# Recognizing a charged surface: an antibody Fv against ribosomal protein uL30

The large ribosomal subunit protein uL30 poses a problem of mixed chemistry. At the site considered here, a helix bearing arginine and lysine lies beside a glutamate-rich strand that runs into a polar tail, with small aliphatic patches among the charges. A binder covering this surface must compensate for the water it displaces from polar groups while also fitting the nonpolar ones. All structures and binding outcomes described here were predicted computationally, and none was measured.

Target sequence: MPKKLKIKLVKSPIGYSWDQKDTVKRLGLKKLNQVVIKDDLPQIRGMIRKVKHLVEVEEIEEGGSNA

Starting Fv: VH: QVQLVQSGAEVKKPGASVKVSCKASGYTFTSHAIHWVRQAPGQGLEWMGRINPSLDMEKYAPRLQDRVTMTRDTSTSTVYMELSSLRSEDTAVYYCARLGGGNEPGKAVWGQGTTVTVSS VL: DVVMTQSPLSLPVTLGQPASISCKSSQSDLHNIGNTNLNWFQQRPGQSPRRLIYKVSNRVSGVPDRFSGSGSGTDFTLKISRVEAEDVGVYYCMQTNFKSSTFGQGTRLEIK

The predicted pose of the binder on its target:
């Protein structure tokens, strides 16, 4: 089963390169402290690595019930 | 099969540093974070931190963040934990662990443990 | 920092009887999308820990169905419906968030 990544925007992209701002947007992060859930894919990991100074990440298991 | 194999036991003096290795096999090394957990004699488990090899990101327990460094070598599928300014309270068994399950959700894999003894 | 508080710390149980271990978190891991990343581990004497439960209530493959997890918010419980001799050991809860993972103090389960 594919694993998921929780990604939280913890620092504003204002003042950083256009490419980094675009990457944050492509991850679906629009607001400070917003959390998104993405499939754990090589391209997603590449995007996170580009903006690692702006985000926090948690690996999560897929499947099972969420109690 | 997934394995984490750690380096051997260490004896250190207070003030020294120790570097413990953890070699992963049987899965794609860069697909999971590796955690470090220690256990002092007769005590519970203490999370020290984690390293995500593909993201180049580390998180450390706040109590240890000034003394712990985690690194990786993707060419050998190995992570390292270095703890500096050792004290007698750092005497423990040190474990590395992959806590994400891969193909079996939630199934963790632990290293065999490395005993570090800090004594004058 | 999240603190995980387990009770009881020592749990003597008669074989075949139920056991219950409580774990309380000092902080709820609430997000608009969040799932609680609350885990239960077992450490048998002389062994490395193994995970029993992930995401509050999901049993890891191969874990007997007498183990169950429940809870929400800051309060979580591991139950063993009928304790077996092989269940002797120390049980830990662990909560993970973006910044850290935190173990409880452990609950030593013994057969009386």

Numbering is sequential along each chain shown and follows no antibody scheme. Binder residues are marked HC (heavy chain) or LC (light chain), and unmarked residues belong to the target.

## Round 1. HC G101R

Predicted affinity was essentially unchanged by HC G101R. In place of the CDR-H3 glycine's backbone hydrogen bond to target E61, arginine formed salt bridges with D40 and E59 and bonded to the backbone of K4. It also approached the positive charges of K3 and R45, which may have cancelled the benefit. The starting design was retained.

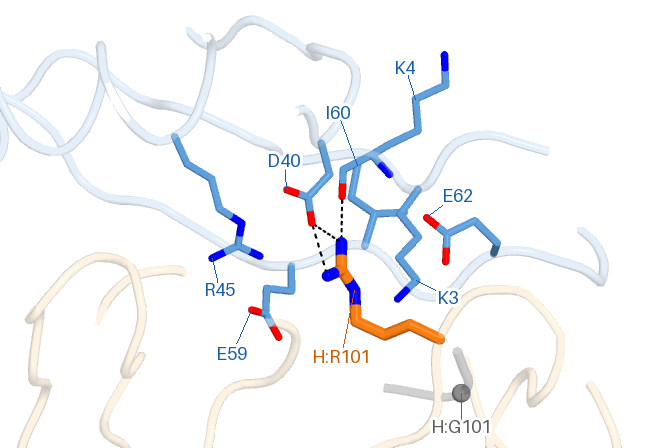
HC G101R, with the old residue in gray, the new side chain in orange and target residues, including K3, D40, R45 and E59, in blue. In every panel, a dashed line is a polar contact in that particular model; the description keeps to bonds found in a majority of the models.

## Round 2. HC S54G

With HC S54G, predicted affinity rose. The CDR-H2 serine had hydrogen-bonded to R45 and, through its backbone, to R49, whereas glycine only grazed these helix residues. Elsewhere, the HC T30 backbone gained a bond to R45, and LC R51 gained a salt bridge with E61. Removing the side chain may have let the surrounding interface settle more favorably. This became the best design so far.

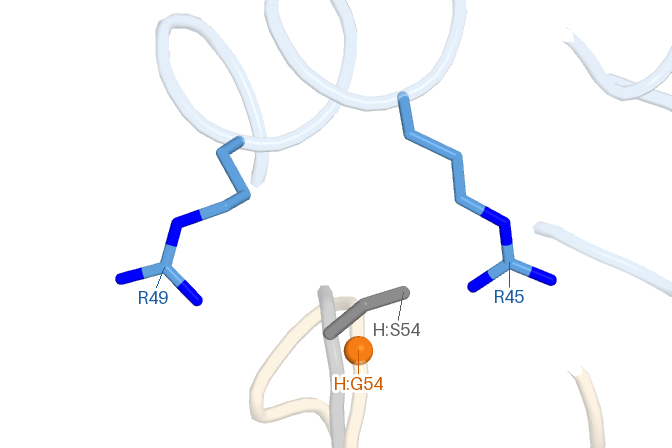
HC S54G beside target R45 and R49.

## Round 3. LC N97S

The CDR-L3 substitution LC N97S lowered predicted affinity and was discarded. Both side chains lay at the margin of target E58, so the local contacts offered little explanation. Nearby, LC T96 exchanged packing on E58 for a hydrogen bond, while farther away the LC R51 bridge to E61 and the LC K55 bond to N66 disappeared.

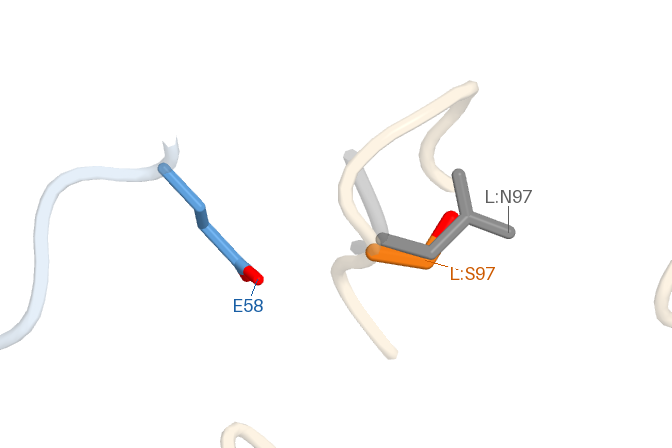
LC N97S and target E58.

## Round 4. HC S31D/LC G34N

Pairing HC S31D with LC G34N left predicted affinity about level. HC position 31, in CDR-H1, bonded to K3 and R45 through its backbone, which aspartate could do just as serine had. In CDR-L1, LC position 34 went from brushing N66 to having no persistent contact. Neither substitution was kept.

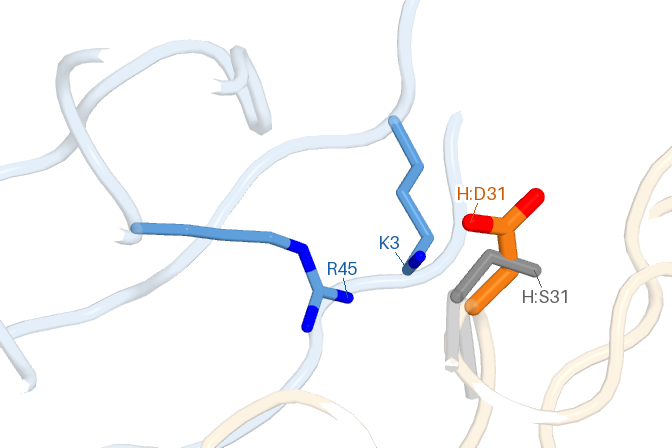
HC S31D with target K3 and R45.

## Round 5. HC P105S/LC T96I

Predicted affinity fell with HC P105S/LC T96I, and the pair was dropped. The CDR-H3 proline had rested against E62, but serine only skimmed G64. Hydrogen bonds from HC G106 to E61 and from LC K55 to G63 and N66 were also lost. Isoleucine in CDR-L3 lay against E58 as threonine had. A looser hold on the tail was a plausible cause, although neither substitution was tested alone.

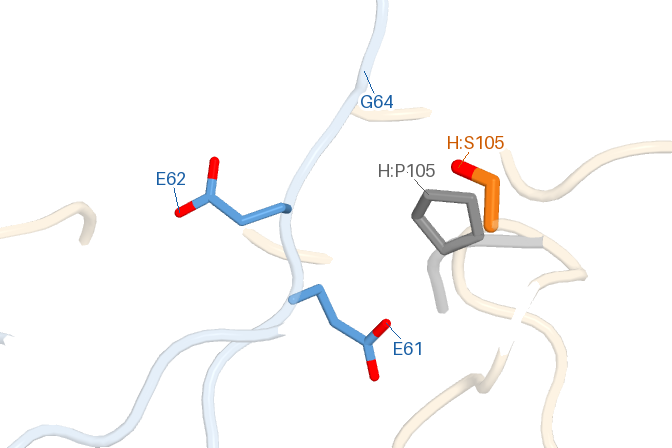
HC P105S near target E61, E62 and G64.

## Round 6. HC G106R

HC G106R brought a fall in predicted affinity. The glycine backbone in CDR-H3 had hydrogen-bonded to E61, whereas arginine bonded to the backbone of E62 and formed no salt bridge despite its acidic surroundings. HC H32 also lost its packing against K3, and LC K55 its bond to N66. The added charge apparently did not repay the disturbance, and glycine stayed.

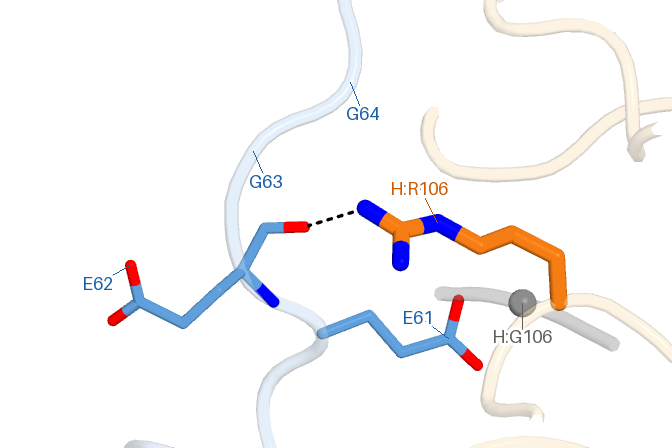
HC G106R alongside target residues E61 to G64.

## Round 7. HC A33Y/LC N35L

When HC A33Y and LC N35L were combined, predicted affinity fell. Tyrosine in CDR-H1 preserved alanine's backbone bond to E59, packed against that residue and bonded to the V57 backbone, but HC L55 lost contact with V57. Leucine in CDR-L1 traded a backbone hydrogen bond with K6 for packing against I60 and N66. Either loss could have outweighed the new contacts, and the pair was set aside.

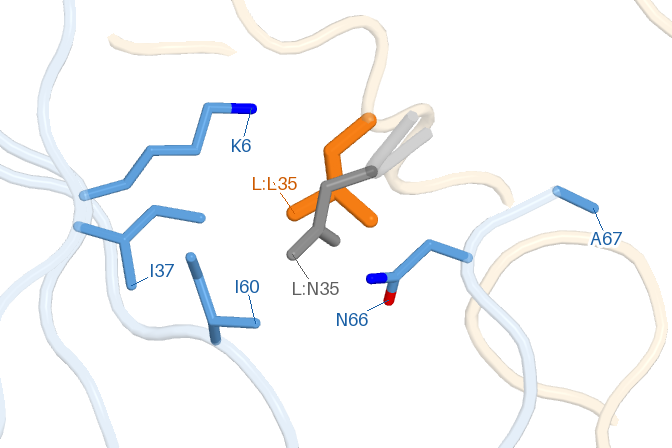
LC N35L among target K6, I37, I60, N66 and A67.

## Round 8. HC G106Y

Predicted affinity fell sharply with HC G106Y, which was rejected. Tyrosine lay against E61 and bonded to its backbone, replacing the bond made by the glycine backbone. Meanwhile, E61 lost its contacts with LC R51 and LC Y54, and R45 its bond from HC T30. Together with round 6, this suggested that a bulky residue here disrupts the way both chains meet the target.

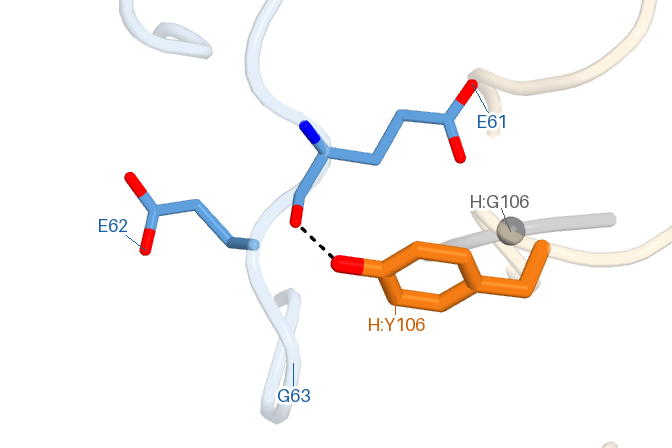
HC G106Y with target E61, E62 and G63.

## Round 9. HC R50K/LC N37Q

HC R50K/LC N37Q reduced predicted affinity and was not kept. The CDR-H2 arginine had hydrogen-bonded to the V57 backbone, which the shorter lysine scarcely reached. In CDR-L1, lengthening asparagine to glutamine replaced a hydrogen bond to E58 with packing against I60. Each substitution preserved chemical class yet removed a bond to the strand, probably because such bonds depend on precise reach and direction.

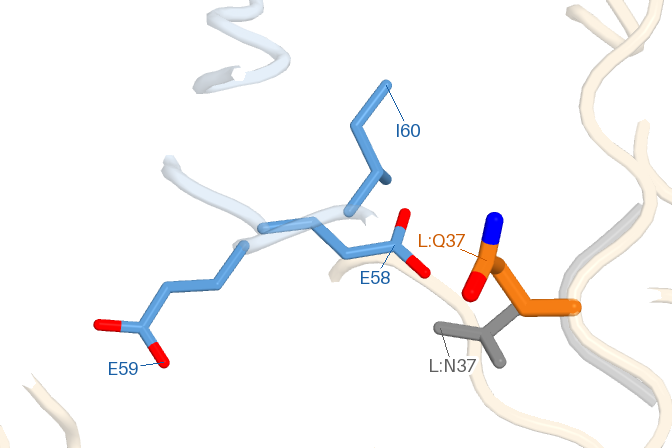
LC N37Q beside target E58, E59 and I60.

## Round 10. LC N97S/F98P

A large fall in predicted affinity followed LC N97S/F98P. The CDR-L3 phenylalanine had spanned neighboring strands, touching K6, I7, K8, V35 and E56 through E58. The smaller proline gave up I7, K8 and V35, while LC position 97 remained peripheral. Since LC N97S alone had cost less in round 3, losing the aromatic ring probably deepened the fall. Both substitutions were discarded.

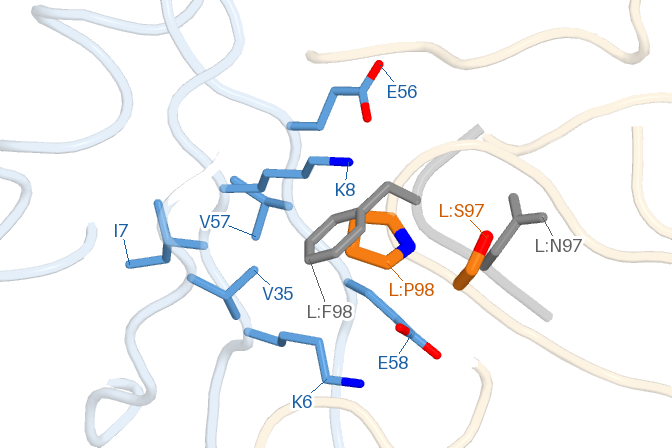
LC N97S/F98P with target K6, I7, K8, V35 and E56 to E58.

## Round 11. HC A33Q/LC F98R

With HC A33Q/LC F98R, predicted affinity dropped steeply, and neither was carried forward. Glutamine kept the backbone bond to E59 and added packing there. Arginine formed a salt bridge with E56, but covered much less of the sheet than phenylalanine and placed its charge near K8. The HC R50 bond to V57 also vanished. The result was consistent with a need for broad nonpolar contact at LC position 98, although glutamine may have contributed.

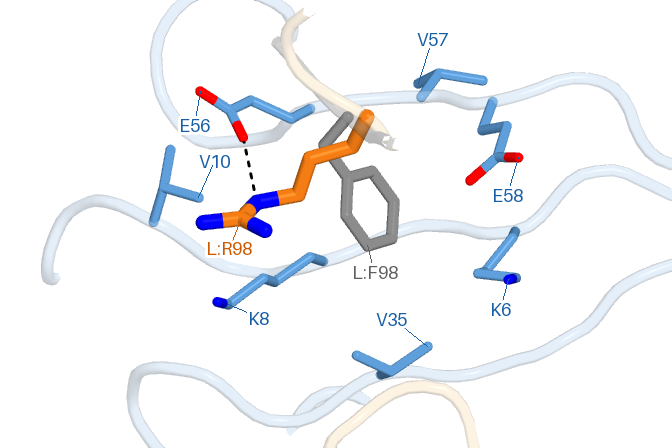
LC F98R with target residues including K8, V35 and E56.

## Round 12. HC H32R/LC L38F

HC H32R/LC L38F raised predicted affinity and was carried into the best design so far. Arginine in CDR-H1 packed against K3 as histidine had, now with like charges close together. Neither leucine nor phenylalanine at LC position 38, in CDR-L1, made lasting contact with the target. These contacts did not explain the gain, and neither substitution could be credited alone.

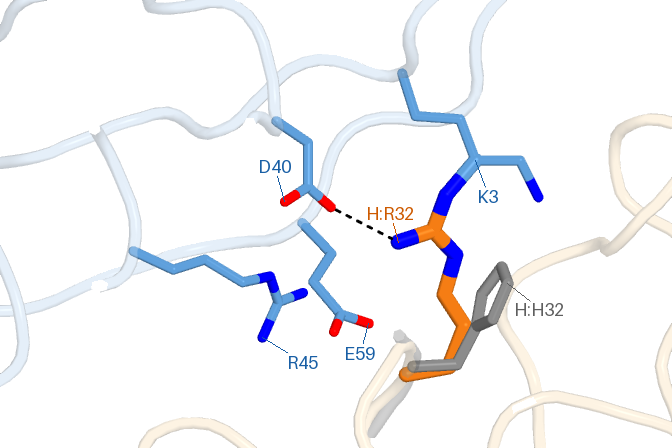
HC H32R near target K3, D40, R45 and E59.

## Round 13. LC N32D

Predicted affinity held steady after LC N32D. The CDR-L1 asparagine had no stable target partner, whereas aspartate formed a salt bridge with K6. Ion pairs at a protein surface often yield little because both charges are already well hydrated, which may have been the case here. The substitution was not adopted.

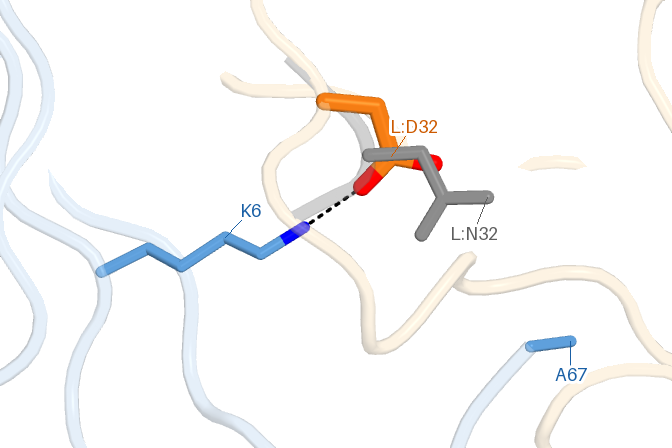
LC N32D with target K6 and A67.

## Round 14. HC N52I/L99R

Predicted affinity rose with HC N52I/L99R, making this the best design so far. In CDR-H2, isoleucine exchanged asparagine's hydrogen bonds to R45 and E59 for packing against V57, while HC L55 withdrew from V57 and HC K59 from E56. In CDR-H3, arginine lay against E61, which leucine had hardly reached. Nonpolar contact with valine and positive charge near the acidic tail were both plausible benefits, but their contributions could not be separated.

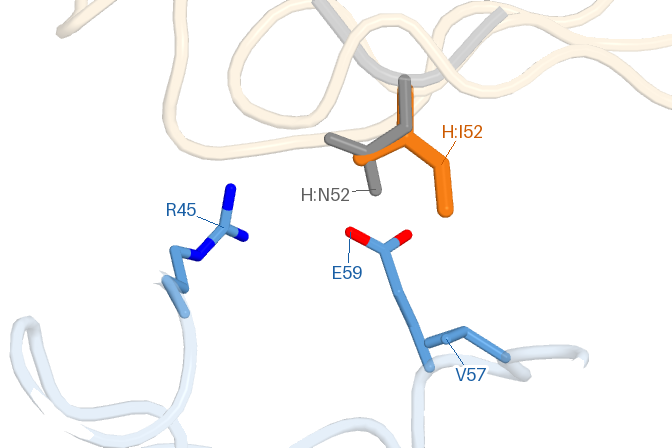
HC N52I among target R45, V57 and E59.

## Round 15. HC L55D/LC T36M

HC L55D/LC T36M caused a steep fall in predicted affinity and was rejected. The CDR-H2 leucine had packed against R45 and I48 and made a backbone bond to K52. Aspartate formed salt bridges with R45 and R49 but abandoned I48 and K52, and the backbone bonds from HC T30 and HC G54 to the helix were lost. Methionine in CDR-L1 gave up threonine's bond to the A67 backbone. The new ion pairs apparently could not offset the combined losses.

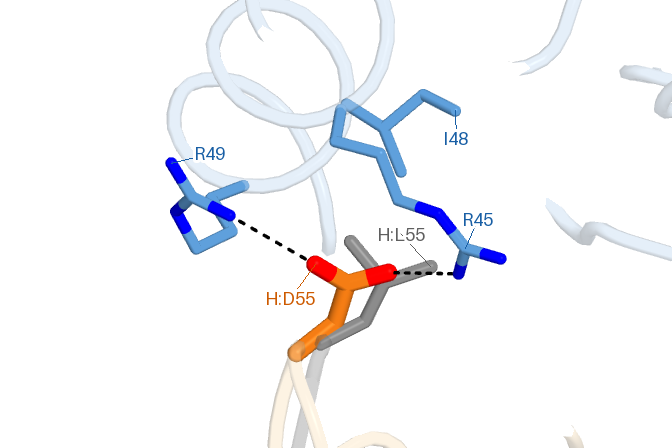
HC L55D beside target R45, I48 and R49.

## Round 16. HC R32S/G54S

Predicted affinity declined with HC R32S/G54S. Serine at HC position 32 hydrogen-bonded to K3 but surrendered the salt bridge that arginine had by then formed with E62. Serine at HC position 54 regained its bond to R45, while HC T30 lost its own, mirroring round 2 and suggesting that the two compete. HC I52 also lost contact with V57. The best design so far was retained.

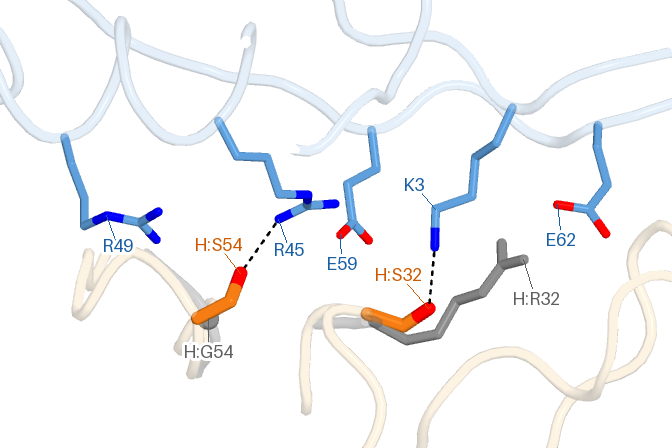
HC R32S/G54S with target K3, R45, R49, E59 and E62.

## Round 17. LC G34N

On its own, LC G34N made no appreciable difference to predicted affinity and was left out. Both residues only brushed N66 and A67 at the target's C terminus. As in round 4, this CDR-L1 position seemed to accept asparagine without putting its amide to use.

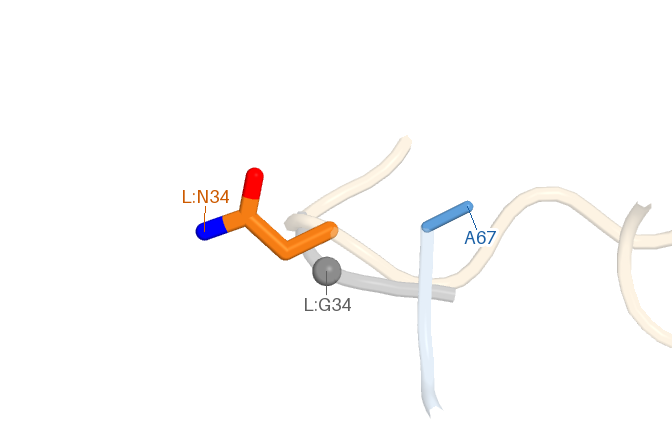
LC G34N near target A67.

## Round 18. LC N97R

Predicted affinity stayed about the same with LC N97R, so asparagine remained. Arginine was just as marginal to E58 and formed no salt bridge. The direct contacts did not reveal why it was tolerated when serine had not been.

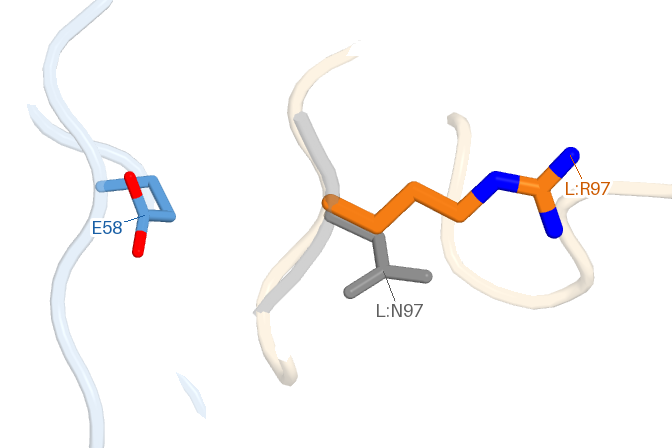
LC N97R and target E58.

## The resulting design

The best design overall came from round 14 and carried HC H32R/N52I/S54G/L99R with LC L38F. Its predicted affinity was far above that of the starting Fv, and its interface was modelled with confidence.

Final Fv: VH: QVQLVQSGAEVKKPGASVKVSCKASGYTFTSRAIHWVRQAPGQGLEWMGRIIPGLDMEKYAPRLQDRVTMTRDTSTSTVYMELSSLRSEDTAVYYCARRGGGNEPGKAVWGQGTTVTVSS VL: DVVMTQSPLSLPVTLGQPASISCKSSQSDLHNIGNTNFNWFQQRPGQSPRRLIYKVSNRVSGVPDRFSGSGSGTDFTLKISRVEAEDVGVYYCMQTNFKSSTFGQGTRLEIK

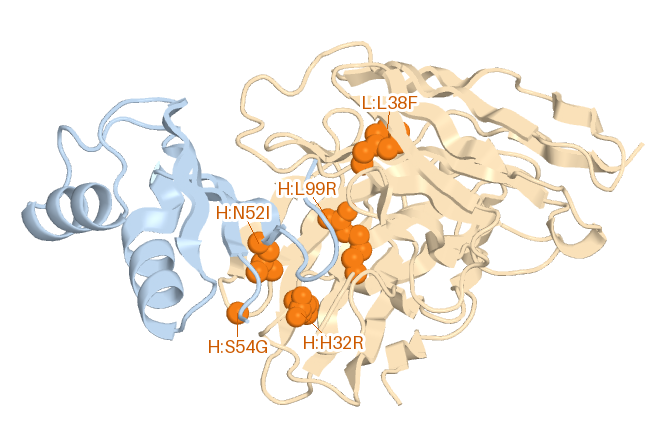
The final complex, with the target in pale blue, the binder in pale orange and side chains that differ from the start as orange spheres.

## What this target asks of a binder

The predictions favored nonpolar packing amid the target's charges: an aromatic ring at LC position 98 across the strands, leucine at HC position 55 against R45 and I48, and isoleucine at HC position 52 against V57. Around these lay hydrogen bonds from the CDR-H1 backbone to K3, R45 and E59, from HC R50 to V57, and from LC N35, LC T36 and LC K55 to the tail. Arginines at HC positions 32 and 99, near E62 and E61, belonged to the favored design, as did LC F38. Wherever these positions were varied, they changed in pairs, so the individual preferences remain inferences.

Single substitutions gave the clearest guidance, favoring glycine over serine at HC position 54, glycine over arginine or tyrosine at HC position 106, and asparagine over serine at LC position 97. More broadly, the predictions argued against crowding E61, changing the reach of side chains bonded to the acidic strand, or trading broad packing for charge. On this surface, an added salt bridge was no assurance of higher predicted affinity.